# Designing a minibinder against an N-acetyltransferase domain-containing protein

Our target is an N-acetyltransferase domain-containing protein: MFIIRPIENRDIDTVVELWEICNITRPWNHPETDIFRKMNQKDDLFLVAEKDSRVIASIMGGYDGHRGWIHYLAVQPEYQRLGIATALMQNIEKRLIAIGCPKVQLMVRPENTSVIQFYEELDFEEIESVCLGKRLIQD

We start from this minibinder: QLLRSSEGGEYELEARYRDDRGRERVLRLEINLAASDQNEILRQINAQAAEVPSESEQRRARRRFVIALLEAQEELAQ

The two are predicted to dock like this:
């Protein structure tokens, strides 16, 4: 039995460690900066899954007024394949719908075919677009 | 740890962590939540953490500072 709730300050150490274990972050990333900025949006879209008073999964959702976005979906390896990622996605989609978000998007590295299949089973489809980025603030 | 001035908004953030040799280290940074925007405070945190030579220590210190910053924000907002 696990519960899904917004992240709290006490979860930050565990969430950073979760992301490292899941190989989501790189040495040059500043995950604590991302966490800080997101928590300050106070939108209740940064969620954790808690089991036995331990955080075992995370999802970072966002709504920019046009599209919803998913980042940092992570589940502790020993808790994978138990429906936790699906439950997090369902929860975040409900929250996004409640604030008027009409469509949610995400990015997956093309070689992560199992991750792509997971999202396709949740009715996500490929968007034929080029993703371009530009750094605005040097951290 | 936080330090608050009589005028409010001033805080001393404390990053307490273990270095690569296992010794406890303490870094401190004074900030003003009322006078500075979030990006300026994050820049100050990054600069203070960069004072240590080890990338692993810098990451640990930065995490401690961010947690302290969030606690300071909660205290100010009450």
């Amino acid at each position: 039995m696990f519960i899904i709730r917004p992240i709290e300050n006490r979860d930050i150490d565990t969430v950073v460690e979760l992301w490292e274990i899941c190989n989501i972050t790189r040495p040059w990333n500043h995950p604590e900066t991302d966490i800080f900025r997101k928590m300050n949006q106070k939108d209740d879209l940064f969620l954790v899954a808690e089991k036995d008073s331990r955080v075992i999964a995370s999802i970072m959702g966002g709504y920019d007024g046009h599209r919803g976005w998913i980042h940092y979906l992570a589940v502790q390896p020993e808790y994978q394949r138990l429906g936790i990622a699906t439950a997090l996605m369902q929860n975040i989609e409900k929250r996004l719908i409640a604030i008027g978000c009409p469509k949610v998007q995400l990015m997956v590295r093309p070689e992560n075919t199992s991750v792509i299949q997971f999202y396709e089973e949740l009715d996500f489809e490929e968007i034929e677009s080029v993703c371009l980025g530009k750094r605005l603030i040097q951290d | 740890q936080l330090l608050r001035s009589s005028e409010g908004g001033e805080y001393e953030l404390e990053a307490r962590y273990r270095d690569d040799r296992g010794r406890e280290r303490v870094l401190r940074l004074e900030i003003n939540l009322a006078a500075s925007d979030q990006n300026e405070i994050l820049r100050q945190i990054n600069a203070q953490a960069a004072e240590v030579p080890s990338e692993s220590e810098q990451r640990r210190a930065r995490r401690r500072f961010v947690i302290a910053l969030l606690e300071a924000q909660e205290e100010l907002a009450q």

Every structure and outcome we discuss is a model's prediction, plausible but not checked by experiment.

## 1. Q38M/R63K

Let's begin with a substitution in each binder helix. Q38, in the first, rests against the target's F36 and hydrogen-bonds to its N40. R63, in the second, touches the target's V16 and forms a salt bridge with its D13.

Predicted affinity falls sharply, and the model cannot place the variant reliably. Methionine gives up glutamine's amide, and lysine keeps arginine's charge with less reach. Either could be responsible. The starting design remains the current lead.

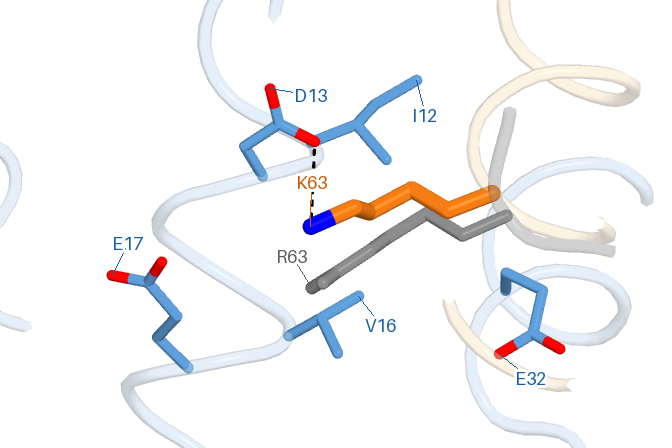
R63K near target D13, V16 and E32, with the old side chain gray, the new one orange and target residues blue. Here and below, any dashes link polar atoms that lie close in one sampled model; only those that persist from model to model count as bonds in the text.

## 2. V66R/L70H

Now look along the second helix. V66 lies against target E32 and F36, while L70 meets target N9, F36 and M39.

This variant is predicted to bind far worse, with no dependable binding geometry. My reading is that polar side chains suit the greasy surface around target F36 poorly, although we cannot separate the two substitutions.

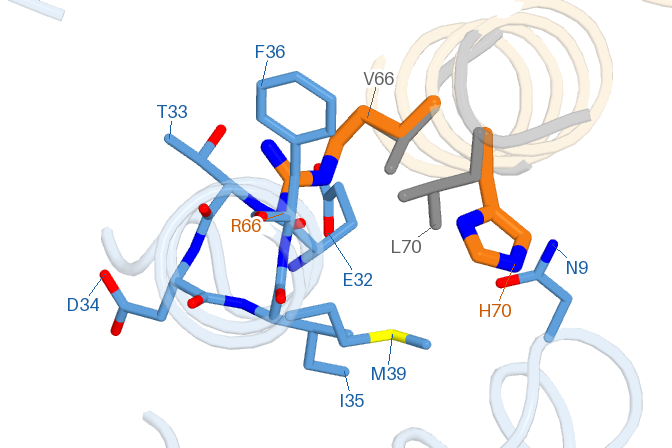
V66R/L70H laid onto the earlier design's pose, near target N9, E32, F36 and M39.

## 3. L42Q/I67L

L42, in the first helix, contacts target F36 and R37. I67, in the second, sits against target I12.

The predicted effect is strongly negative, and the binder's placement becomes uncertain. Glutamine may weaken the hydrophobic cover over target F36, or leucine's different branching may fit target I12 less well.

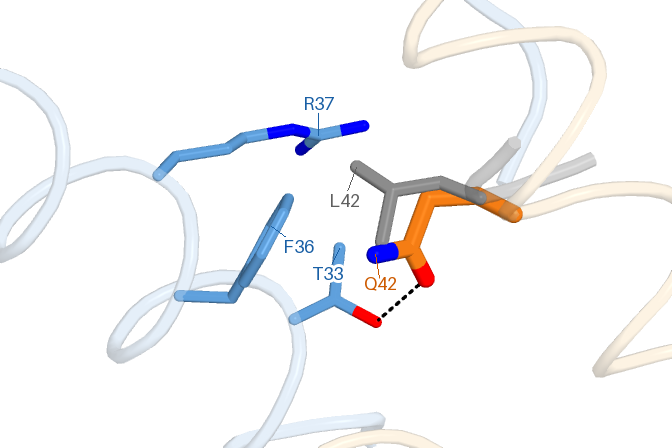
L42Q beside target T33, F36 and R37.

## 4. V66N/E71T

What about a small polar residue in place of V66, which touches target E32 and F36? Along with it we shorten E71, a second-helix residue that only grazes target N9.

Together they are predicted to impair binding severely, leaving no trustworthy complex to inspect. Both polar replacements for V66 fare badly, which suggests a nonpolar preference, but neither is tested alone.

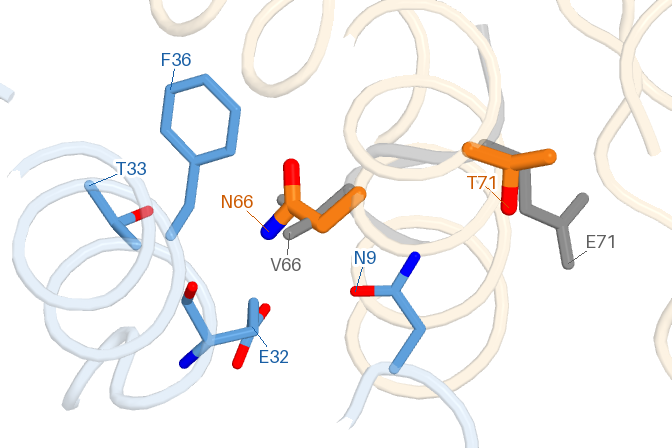
V66N/E71T with target N9, E32, T33 and F36.

## 5. Q38W

Here we take Q38, with its contact to target F36 and hydrogen bond to target N40, and give it a large aromatic ring.

Predicted affinity falls. Tryptophan still touches both residues, but the hydrogen bond disappears. Elsewhere, binder N39 loses its hydrogen bond to target R37, and binder R63 gains packing against target E32 as binder R62 loses it. Perhaps the bulky ring nudges the whole interface.

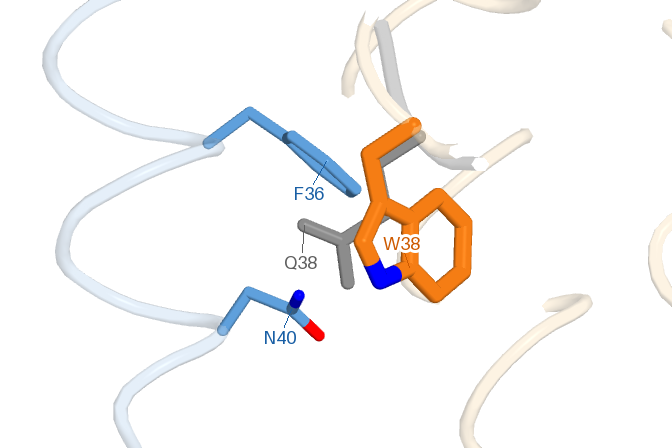
Q38W next to target F36 and N40.

## 6. Q38E/L70A

This time Q38, beside target F36 and N40, becomes an acid of similar shape. We also trim L70, which reaches target N9, F36 and M39.

Predicted binding is essentially unchanged, so we keep the current lead. E38 preserves the F36 contact and the hydrogen bond to N40. A70 loses target M39 but still touches F36, and a backbone hydrogen bond links it to target N9. Binder I67 also picks up target D13. Gains and losses may simply cancel.

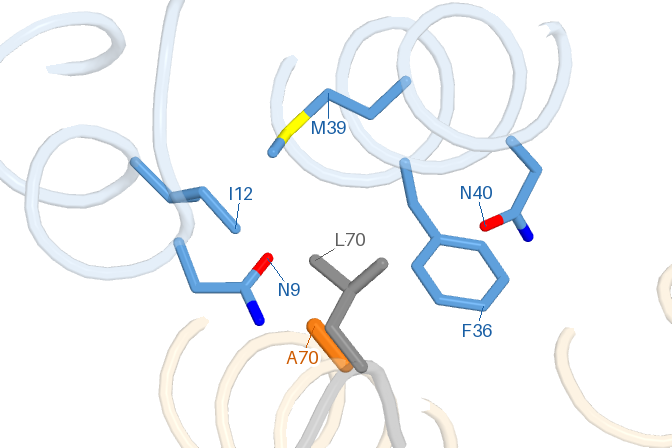
L70A among target N9, I12, F36 and M39.

## 7. Q38N/L70M

Stay with those positions. We shorten Q38, a hydrogen-bond partner of target N40, and swap L70, against target N9, F36 and M39, for flexible methionine.

The pair is predicted to bind worse. M70 keeps leucine's contacts and adds target I12, but N38 touches only target F36, and binder Q73 also loses its hydrogen bond to N40. Those polar losses plausibly outweigh the extra packing.

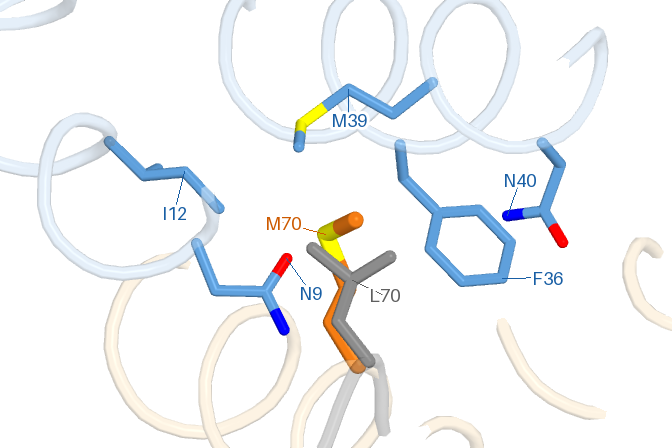
L70M with target N9, I12, F36 and M39.

## 8. L2A/N46R

L2 lies in the binder's first strand and makes no lasting contact with the target. N46, in the first helix, just brushes the target's loop residues H30 and D139.

Predicted affinity rises, and this variant becomes the current lead. R46 now lies against both loop residues, while A2 still has no steady partner. Arginine's length, and its positive charge near acidic D139, offer a likely explanation, though we cannot exclude a contribution from L2A.

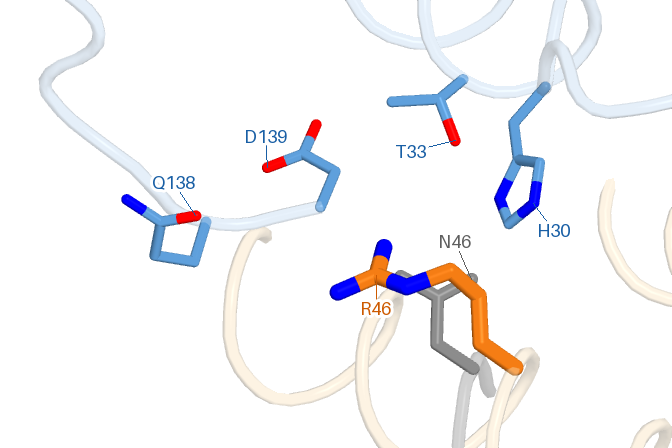
N46R near target H30, T33, Q138 and D139.

## 9. N39D

With L2A/N46R in place, we turn to N39 in the first helix. It hydrogen-bonds to target R37, and we give it a negative charge.

The predicted effect is negative. D39 does form a salt bridge with R37, so the contacts don't explain the result. One possibility is that stripping water from the acid costs more than the pairing returns.

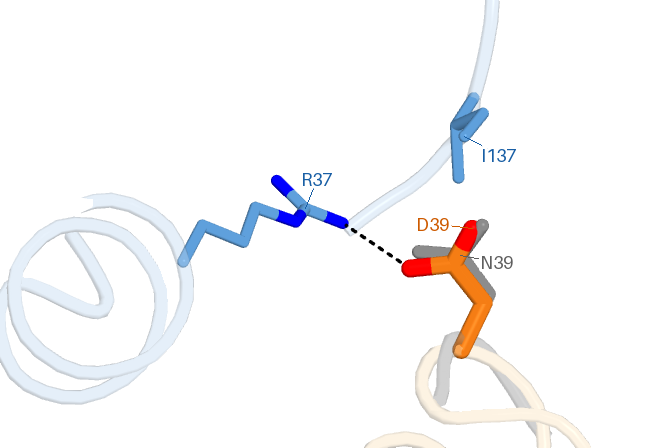
N39D beside target R37 and I137.

## 10. R59E/R62Q

Next come two arginines in the second helix. R59 touches target P27, while R62 leans on target H30 and E32, forming a salt bridge with the latter.

The variant is predicted to bind much worse, and no convincing arrangement emerges. Reversing one charge and removing another probably suits the area around acidic target E32 poorly, but we cannot apportion the loss.

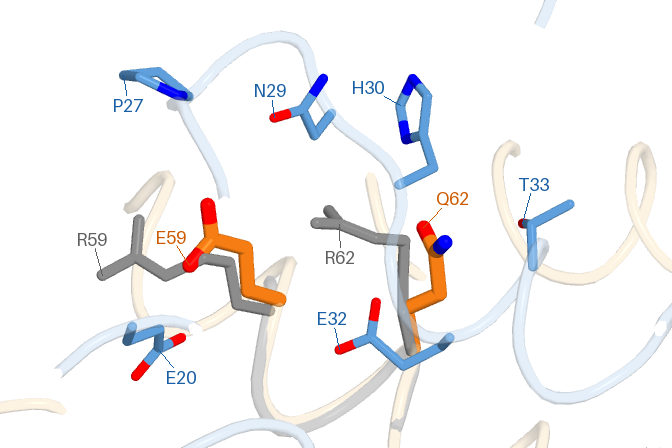
R59E/R62Q with target E20, P27, H30 and E32.

## 11. Q38P/E71D

In the current lead, Q38 still touches target F36 and hydrogen-bonds to target N40, and E71 hardly reaches target N9. We substitute proline and aspartate.

The combination is predicted to improve binding, so we carry both forward. P38 keeps the F36 contact without the hydrogen bond. D71 now hydrogen-bonds to target N9, while binder L70 loses touch with that residue. Proline is often tolerated near a helix's start and may offer a compact, rigid surface, but the gain could come from either substitution.

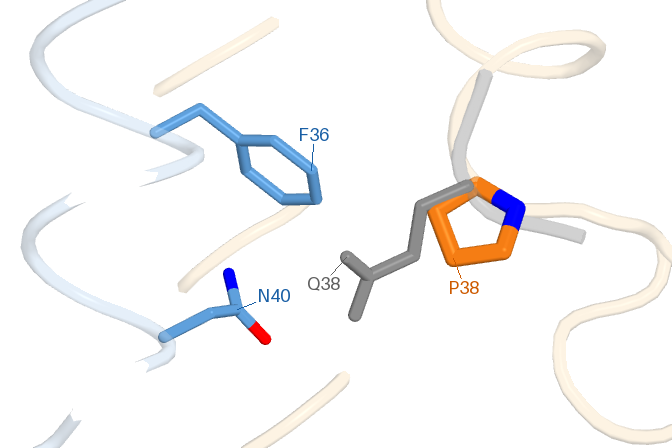
Q38P beside target F36 and N40.

## 12. R62A/L70F

Now we shrink one side chain and enlarge another. R62 engages target H30 and E32, and L70 sits against target F36 and M39.

Predicted affinity falls steeply, and the model finds no reliable fit. Alanine cannot make the salt bridge to E32, and phenylalanine's rigid ring may crowd the space leucine fills.

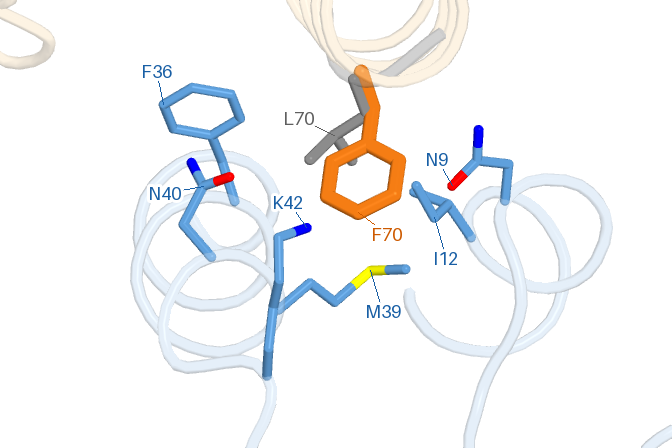
L70F among target N9, F36, M39 and K42.

## 13. L70Y

Here only L70 changes, putting tyrosine at the position that faces target F36 and M39.

Again the predicted effect is strongly negative, with no credible placement. This time one substitution is responsible. Since the alanine and methionine variants both retain a modelled interface, I suspect the ring is too bulky, or its hydroxyl too costly to bury.

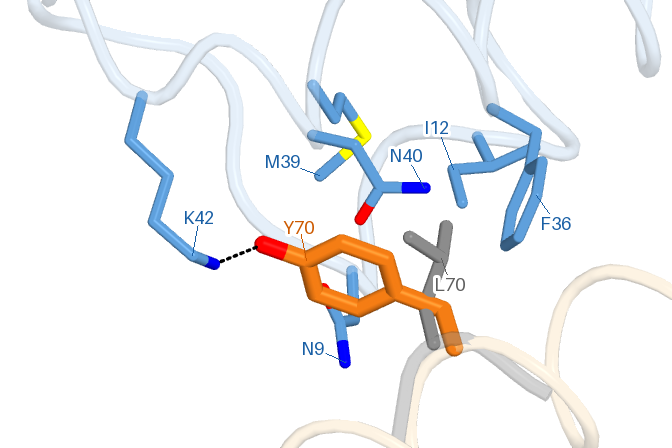
L70Y near target I12, F36, M39 and N40.

## 14. R62L

Let's isolate R62, with its contact to target H30 and salt bridge to target E32. Leucine offers hydrocarbon without charge.

This substitution is predicted to impair binding greatly. L62 touches H30 but loses E32. Binder N39 loses its bond to target R37, and binder V66 parts from target F36. Binder L42, R59 and R63 gain contacts with target R37, P27 and E32 respectively, evidently without compensating. The salt bridge probably helps position the interface.

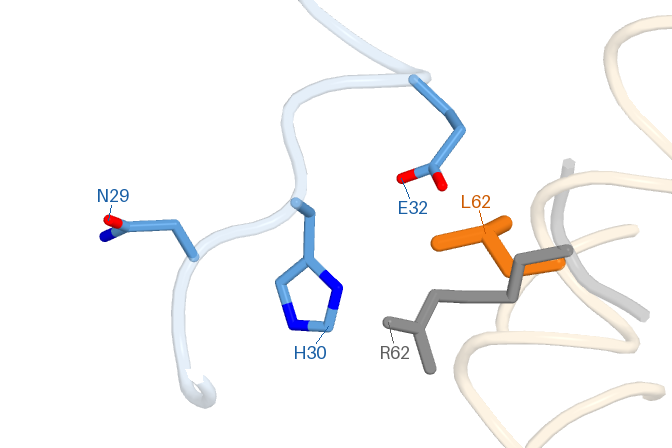
R62L with target N29, H30 and E32.

## 15. R62K

What if we keep the charge? Lysine now replaces R62, the partner of target H30 and E32.

The variant is predicted to bind worse, though the drop is smaller than with leucine. K62 hydrogen-bonds to H30 but makes no salt bridge with E32, and binder R46 loses its H30 contact. Arginine's reach and broad guanidinium group seem to matter alongside its charge.

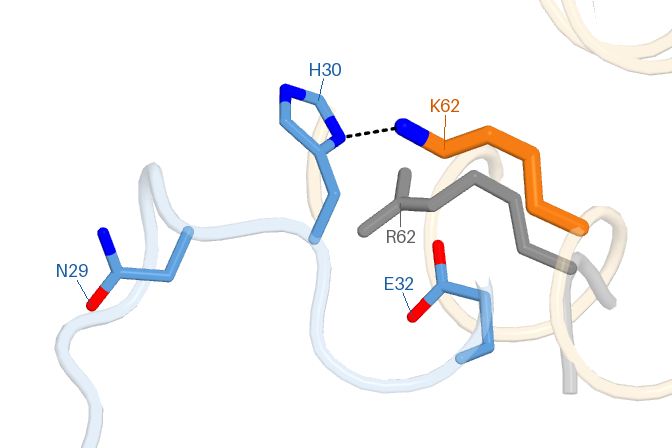
R62K beside target N29, H30 and E32.

## 16. L69A

L69, in the second helix, is among the side chains surrounding target F36. We cut it back to a methyl group.

The predicted effect is positive, and L69A joins the current lead. A69 still touches F36, and the first helix gains contacts: binder P38 with target N40, I41 with target F36, and L42 with target T33. Binder R46 loses target H30. The smaller side chain probably lets the first helix settle closer.

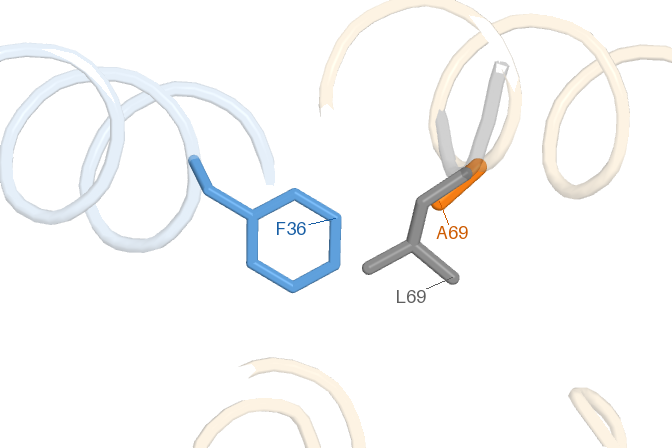
L69A next to target F36.

## 17. L42I/R59M

L42 now spans target T33, F36 and R37, while R59 hydrogen-bonds to the backbone of target P27.

Predicted affinity falls, and we keep neither substitution. I42 retains the same neighbours, but M59 has no stable contact. Binder R46 trades a salt bridge with target D139 for hydrogen bonds to that residue's backbone and to target H30. The lost arginine interactions may explain the drop, although isoleucine's branching could also contribute.

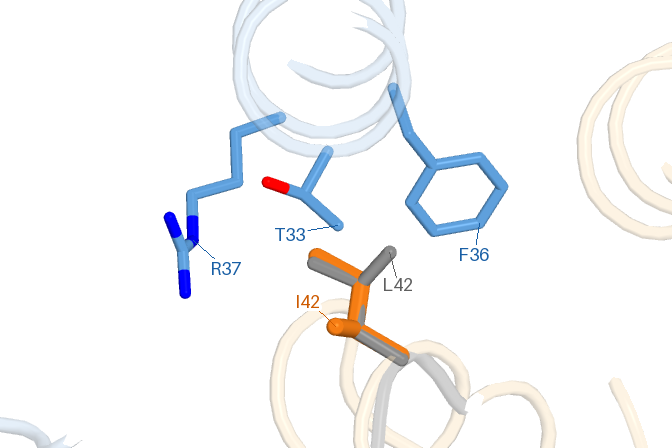
L42I against target T33, F36 and R37.

## What this target wants from a binder

The best design carries L2A/Q38P/N46R/L69A/E71D and is predicted to bind far better than our starting point: QALRSSEGGEYELEARYRDDRGRERVLRLEINLAASDPNEILRQIRAQAAEVPSESEQRRARRRFVIAALDAQEELAQ

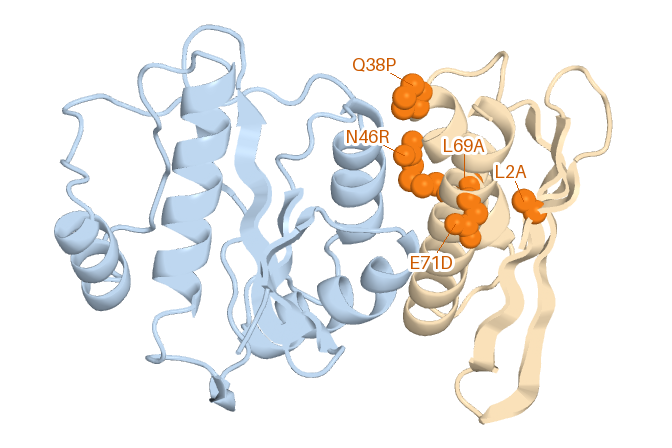
The whole final complex, with the target pale blue, the binder pale orange and side chains that differ from the start as orange spheres.

So what should you take away? First, the predictions favor a compact, mostly nonpolar cradle for target F36, built from binder P38, I41, L42, V66, A69 and L70, with I67 against target I12. Size matters here: alanine beats leucine at 69, while tryptophan at 38 and tyrosine at 70 each lower predicted affinity. Polar residues at 42 and 66 also look unfavorable, though that evidence comes only from paired substitutions.

Second, the predictions favor arginines facing the target's acids. The clearest case is binder R62 with target E32, where even lysine falls short. Binder R63 and R64 pair with target D13, and R46 with target D139, while R59 reaches the backbone of target P27. None of those is tested alone.

Finally, the favored design has polar side chains for hydrogen bonding: binder N39 to target R37, D71 to target N9, and Q73 to target N40. At 39, neutral asparagine is preferred to aspartate, so avoid assuming that an added salt bridge raises predicted affinity.